# Nanobody substitutions at the surface of KhpA

The target is the RNA-binding protein KhpA from the Microgenomates group: MKEFLEYIVKKLTDNPDKVVIEESTVDNQLILTLKIDKNDMGKVIGKEGKIISALRNLVKVAGMKEGKQIRVELLEA

The starting binder is a nanobody (VHH) of 114 residues: QVQLVESGGGLVQVGGSLRLSCVVSGSLSDDDSLGWYRQAPGKRREMVADILDEDIIAYAGSVKGRFTISRDNAKKTSYLQMNNVKPEDTGVYYCRLRQKRAYWGQGTQVTVSS

Modelled complex:
Amino acid sequence: MKEFLEYIVKKLTDNPDKVVIEESTVDNQLILTLKIDKNDMGKVIGKEGKIISALRNLVKVAGMKEGKQIRVELLEA
Amino acid sequence: QVQLVESGGGLVQVGGSLRLSCVVSGSLSDDDSLGWYRQAPGKRREMVADILDEDIIAYAGSVKGRFTISRDNAKKTSYLQMNNVKPEDTGVYYCRLRQKRAYWGQGTQVTVSS
Repeated sequence: MKEFLEYIVKKLTDNPDKVVIEESTVDNQLILTLKIDKNDMGKVIGKEGKIISALRNLVKVAGMKEGKQIRVELLEA
Repeated sequence: QVQLVESGGGLVQVGGSLRLSCVVSGSLSDDDSLGWYRQAPGKRREMVADILDEDIIAYAGSVKGRFTISRDNAKKTSYLQMNNVKPEDTGVYYCRLRQKRAYWGQGTQVTVSS
């Protein structure tokens, strides 16, 4: 899942080499932290947040299969 | 008519803590974006932290680990907990609500002194 998300996010950005996705688990909650160049944040969020919401929904489906809750953090670099 | 009222700004020493509050008057939905931006003198207004929805939070890299955003939907209030403040955190802090369009508060000044 992390590798697929990394692939998609890199395609959305002008600075793909700065995209880093880290995952961690806290209390059965999977946190995906997307480190993204400051100038690419809007491209990943999308108009009215629609792109990042779609990405979150895709990773939530995978997390439900594993019984995990999913949180997404965006970190402006 | 939506109105945003910020409070909690002021003078704080380097390394200190401060909590900002923003009360939303009017309608607030779980999928509305509610967050904090700041503007230092001579700079453009930039994101500090934003709850885009229940499961998606954004932070500026410069504040990650020091600032925490939270939201109390029953009180229609956003909080920004500022810990370990630095001189570069000085500026006017604005609450921002995005529904179909963006609404801004009047701003509250935060000044970090040594």

Numbering runs sequentially along each chain, without an antibody scheme. Every structure here is modelled, and every verdict on binding is a prediction rather than a measurement.

The site combines a target strand with neighbouring helices and a loop. Binder Asp55, Ile57 and Tyr59 in CDR2, along with framework Gly61, form backbone hydrogen bonds to that strand between Val72 and Glu76. Binder Leu52 and Ile56 rest against the helices, while Asp53 and Asp55 form salt bridges with target Arg56. Elsewhere, framework Glu46 pairs with target Lys38, and CDR3 Arg98 meets target Glu48.

Each design is made from, and compared with, the best so far, called the template.

## Y59D

Q: Is Y59D likely to reinforce the interaction with the target?

A: No, it likely undermines it severely. Binder Tyr59 hydrogen-bonds through its backbone to target Leu74 and Glu76, and with aspartate the binder cannot be placed reliably. Aspartate has the same backbone groups, so the cause may be the lost ring or a new negative charge near an acidic stretch of strand.

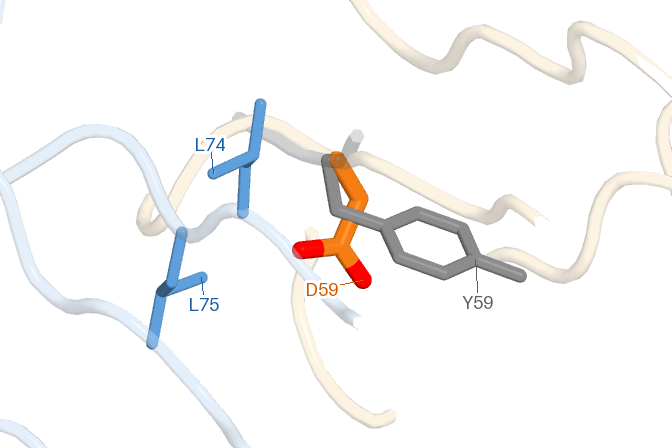
Y59D is laid onto the template's pose beside target Leu74 and Leu75, with the old side chain gray, the new one orange and target residues blue. Only one of the repeated predictions is pictured each time, with dashes for its possible hydrogen bonds; the text counts only contacts that most of the models share.

## S33A+E54I

Q: In which direction does binding move with S33A+E54I?

A: Upward: predicted binding improves. Binder position 33, in CDR1, has no steady target contact before or after. In CDR2, Glu54 only grazes target Arg71, and Ile54 makes no lasting contact, although neighbouring Asp55 now leans on that arginine. The effect may be indirect, and neither substitution can be credited alone. Both enter the template.

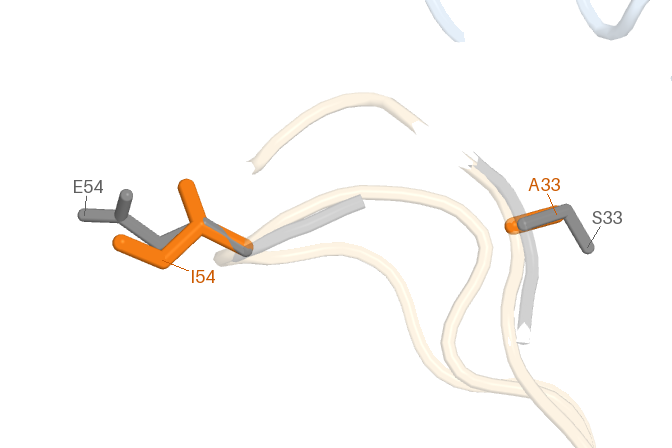
S33A and E54I are shown, with no target residue close enough to draw.

## R98Y

Q: Does the R98Y design gain or lose affinity compared with the template?

A: It is predicted to lose a great deal. Binder Arg98 lies against Glu48 in the target loop, whereas the tyrosine design finds no dependable binding position. A flexible, positive side chain plausibly suits this acidic neighbour better than a rigid, neutral ring.

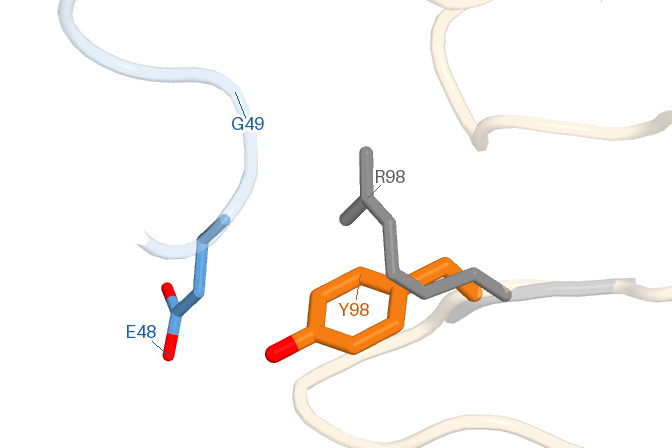
R98Y is shown beside target Glu48 and Gly49.

## I56V+R98V

Q: Good or bad for binding: I56V+R98V?

A: Very bad, by prediction. In the template, binder Ile56 touches target Ile52, Arg56 and Val72, and binder Arg98 touches target Glu48. With both shortened and the arginine's charge gone, no convincing complex emerges. This design alone cannot apportion the loss.

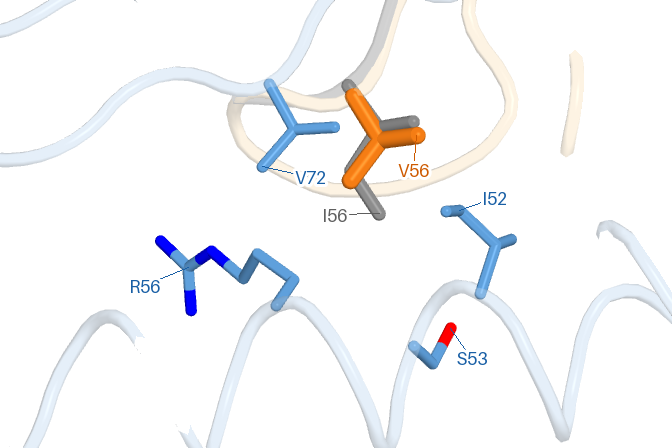
The I56V substitution is shown among target Ile52, Ser53, Arg56 and Val72.

## A58F

Q: Is the interaction likely to be reinforced by A58F?

A: No, it is likely much weakened. Binder Ala58 sits against target Leu74, between CDR2 residues that bond to the target strand. With phenylalanine the binder's placement becomes uncertain, perhaps because the ring cannot fit where the backbones approach so closely.

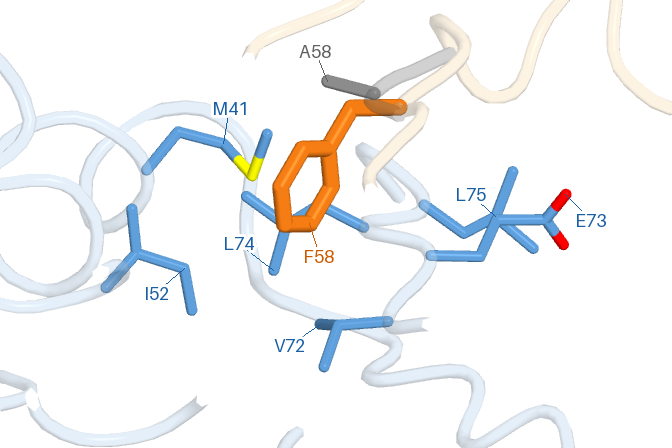
A58F is laid onto the template's pose near target Met41, Ile52, Val72 and Leu74.

## I56E

Q: Which way does I56E shift binding?

A: Sharply downward: predicted binding deteriorates. Binder Ile56 nestles against target Ile52, Arg56 and Val72, and the glutamate design yields no trustworthy arrangement. Although the arginine offers an opposite charge, burying a carboxylate beside hydrophobic residues probably costs more than that attraction returns.

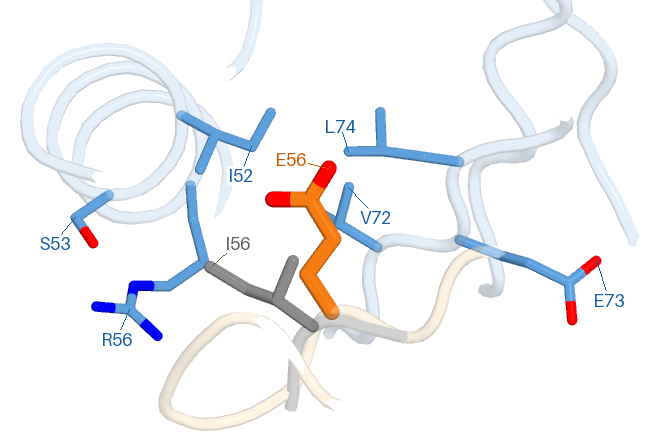
I56E is laid onto the template's pose near target Ile52, Arg56, Val72 and Leu74.

## L52F

Q: Is affinity gained or lost with L52F?

A: Much of the computed affinity is lost. Leu52 in the binder's CDR2 meets Ile45 on a target helix, and phenylalanine leaves the docking unresolved. Both side chains are hydrophobic, which suggests that size and shape matter at this contact.

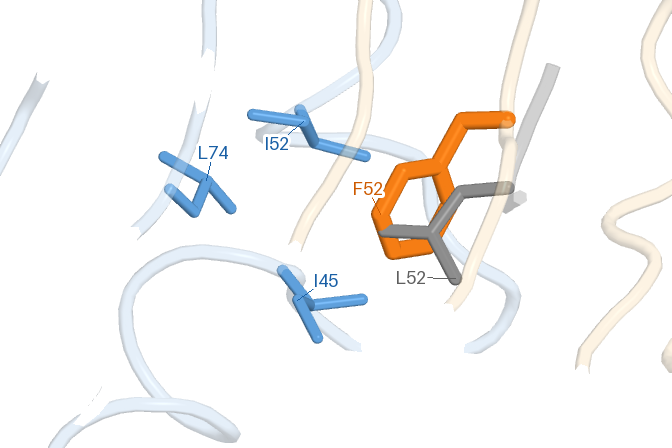
L52F is shown with target Ile45, Ile52 and Leu74.

## D53P

Q: Is D53P good or bad for binding?

A: Bad, with a large predicted loss. Binder Asp53 forms a salt bridge with target Arg56, while proline instead touches target Gly49. Binder Ile54 gains contact with target Ser53 and Arg56, but binder Asp55 loses its salt bridge to Lys60, its packing on Arg71 and its backbone bond to Val72. Proline removes a charge and constrains the backbone, so it may also pull CDR2 out of line with the target strand.

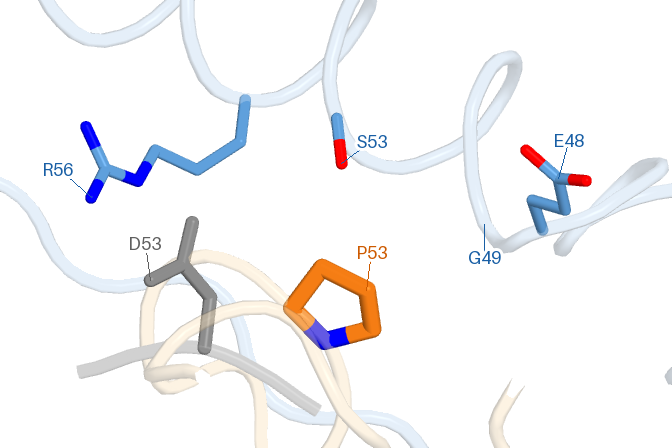
D53P is shown with target Glu48, Gly49, Ser53 and Arg56.

## S29L+R98L

Q: Is S29L+R98L likely to strengthen the interaction?

A: No, it likely weakens it greatly. Ser29 in the binder's CDR1 has no stable target contact, while Arg98 rests on target Glu48. With leucine at both, the model cannot settle on a complex. Another loss on replacing Arg98 casts suspicion there, though S29L may contribute.

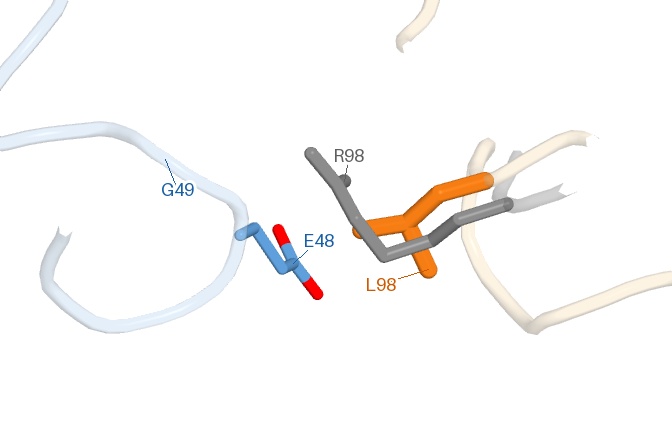
The R98L substitution is shown beside target Glu48 and Gly49.

## I57W

Q: For I57W, what is the direction of any change in binding?

A: Downward: modelled binding deteriorates. Binder Trp57 keeps isoleucine's backbone bonds to target Val72 and Leu74 and adds packing on Arg71, while binder Ile56 gains contact with Leu74. However, binder Asp55 parts from target Arg71, and binder Tyr59 from target Glu73. The bulky indole may win its contact at its neighbours' expense.

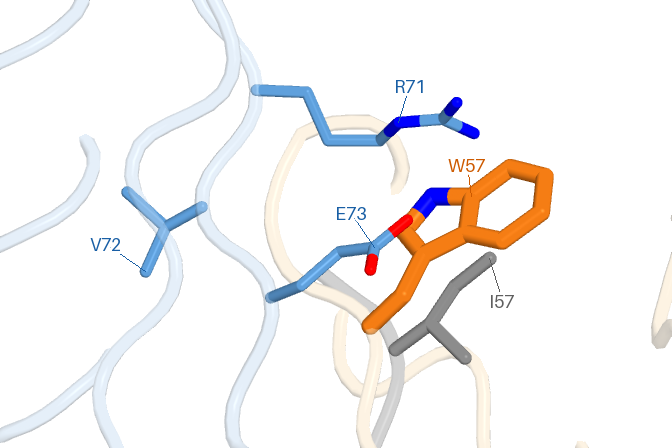
I57W is shown against target Arg71, Val72 and Glu73.

## A58P

Q: Does the A58P design gain or lose affinity?

A: It is expected to lose heavily. Binder Ala58 contacts target Leu74, but the proline design has no credible docked position. Proline lacks an amide hydrogen and fits poorly in strands, so it probably distorts the segment that pairs with the target. Together with A58F, this suggests a need for a small, strand-compatible residue.

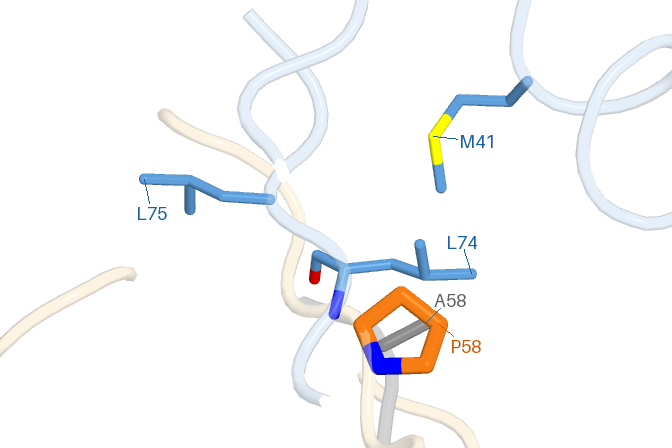
A58P is laid onto the template's pose near target Met41, Leu74 and Leu75.

## D55G

Q: Good or bad for binding: D55G?

A: Very bad, according to the model. In this template, binder Asp55 touches target Arg56 and Arg71, forms salt bridges with Arg56 and Lys60, and bonds to the backbone of Val72. With glycine, the interface cannot be modelled with confidence. Losing an acid amid basic residues and loosening the backbone could both contribute.

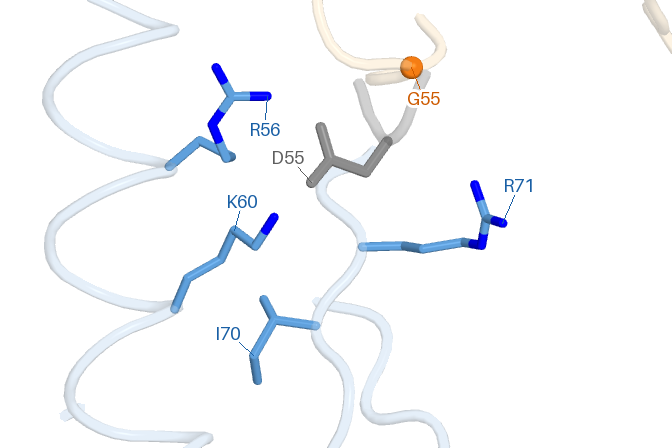
D55G is laid onto the template's pose near target Arg56, Lys60, Ile70 and Arg71.

## I56V

Q: Is I56V alone likely to reinforce the interaction?

A: Yes, it likely does, and it joins the template. Binder Val56 retains contact with target Ile52 and Arg56 but gives up Val72, and binder Asp55 no longer touches target Arg71. These losses do not explain the gain, though a smaller hydrophobic side chain may sit more comfortably. The result points to R98V, alone or in combination, as the liability in I56V+R98V.

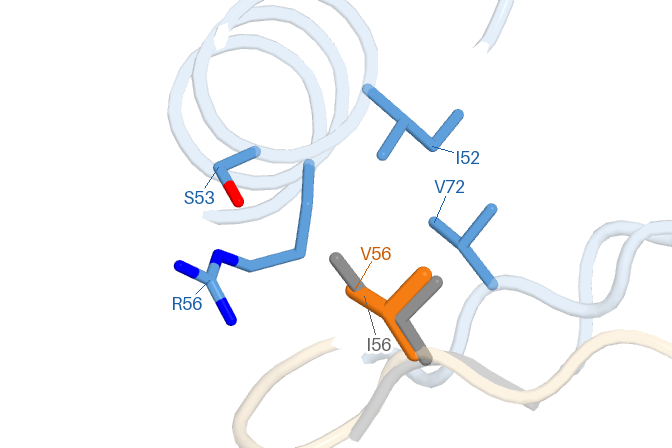
I56V is shown among target Ile52, Ser53, Arg56 and Val72.

## I57F

Q: In which direction does I57F move binding?

A: Upward: computed binding improves, and the substitution is carried forward. Binder Phe57 preserves the backbone bonds to target Val72 and Leu74 and adds contact with Arg71, although binder Ala58 loses its packing on Leu74. Aromatic rings often lie favorably against arginine. Since tryptophan also reaches Arg71 yet fares worse in the earlier template, ring size may decide the benefit.

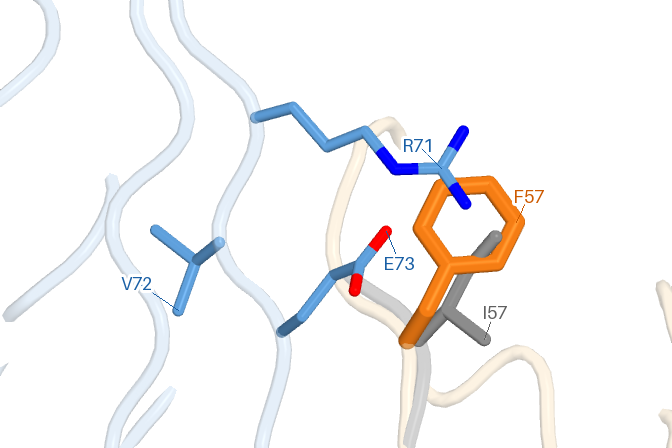
I57F is shown against target Arg71, Val72 and Glu73.

## F57Y

Q: Does F57Y gain or lose affinity relative to the template?

A: Neither; predicted affinity is about the same. Binder Tyr57, like phenylalanine, lies on target Arg71 and bonds to the backbone of Val72 and Leu74. Its hydroxyl appears to add little, and the template keeps Phe57.

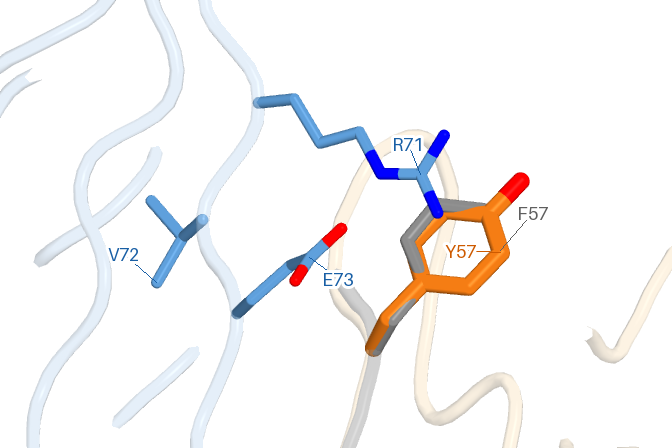
F57Y is shown against target Arg71, Val72 and Glu73.

## D55S

Q: Is D55S good or bad for binding?

A: Bad, by a wide predicted margin. In the current template, binder Asp55 shows only its backbone bond to target Val72, which serine retains. Binder Ile54 loses a backbone hydrogen bond to target Arg56, and binder Val56 shifts from target Ile52 to Val72. The earlier Asp55 salt bridges are already absent, so their loss cannot be the explanation. Aspartate may instead support the local CDR2 shape, or a broader charge attraction, in a way serine and glycine do not.

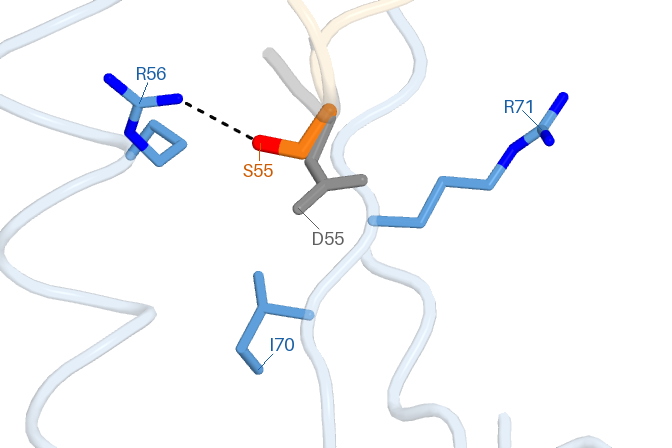
D55S is shown with target Arg56, Ile70 and Arg71.

## F57I+R98E

Q: Is the interaction likely to be reinforced by F57I+R98E?

A: No, it is likely undermined. Binder Ile57 keeps the contact with target Arg71 and the backbone bonds to Val72 and Leu74, while Glu98 loses arginine's contact with target Glu48. Repulsion between the glutamates is plausible, but the design also undoes the favorable I57F, so neither substitution can be blamed alone.

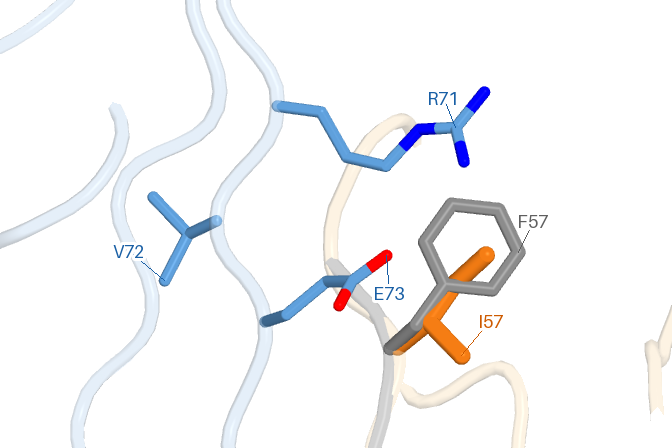
The F57I substitution is shown against target Arg71, Val72 and Glu73.

## The resulting nanobody

The best design overall carries S33A+E54I+I56V+I57F: QVQLVESGGGLVQVGGSLRLSCVVSGSLSDDDALGWYRQAPGKRREMVADILDIDVFAYAGSVKGRFTISRDNAKKTSYLQMNNVKPEDTGVYYCRLRQKRAYWGQGTQVTVSS

It is predicted to bind far better than the starting nanobody, and its interface is modelled with confidence.

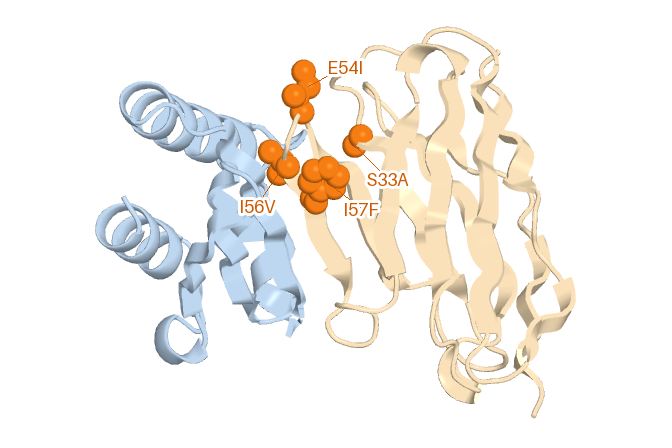
The whole complex shows the target in pale blue and the binder in pale orange, with the S33A+E54I+I56V+I57F side chains as orange spheres.

## What KhpA wants from a binder

The predictions favor a binder whose backbone at positions 55, 57, 59 and 61 pairs with the target strand at Val72, Leu74 and Glu76. Along that segment they prefer aspartate at 55, a compact hydrophobic valine at 56, phenylalanine or tyrosine at 57 against target Arg71, a small alanine at 58 and tyrosine at 59. Side chains appear to matter even where the main contact runs through the backbone.

Around this core, they favor keeping binder Leu52 on target Ile45, acidic Asp53 by target Ser53 and Arg56, and basic Arg98 beside target Glu48. Ala33 and Ile54 are supported only as a pair.

They argue against proline at 53 or 58, phenylalanine at 52 or 58, tryptophan at 57, acids at 56 or 59, and glycine or serine at 55. Every design that replaces Arg98 is also predicted to bind worse, although only R98Y tests that position alone.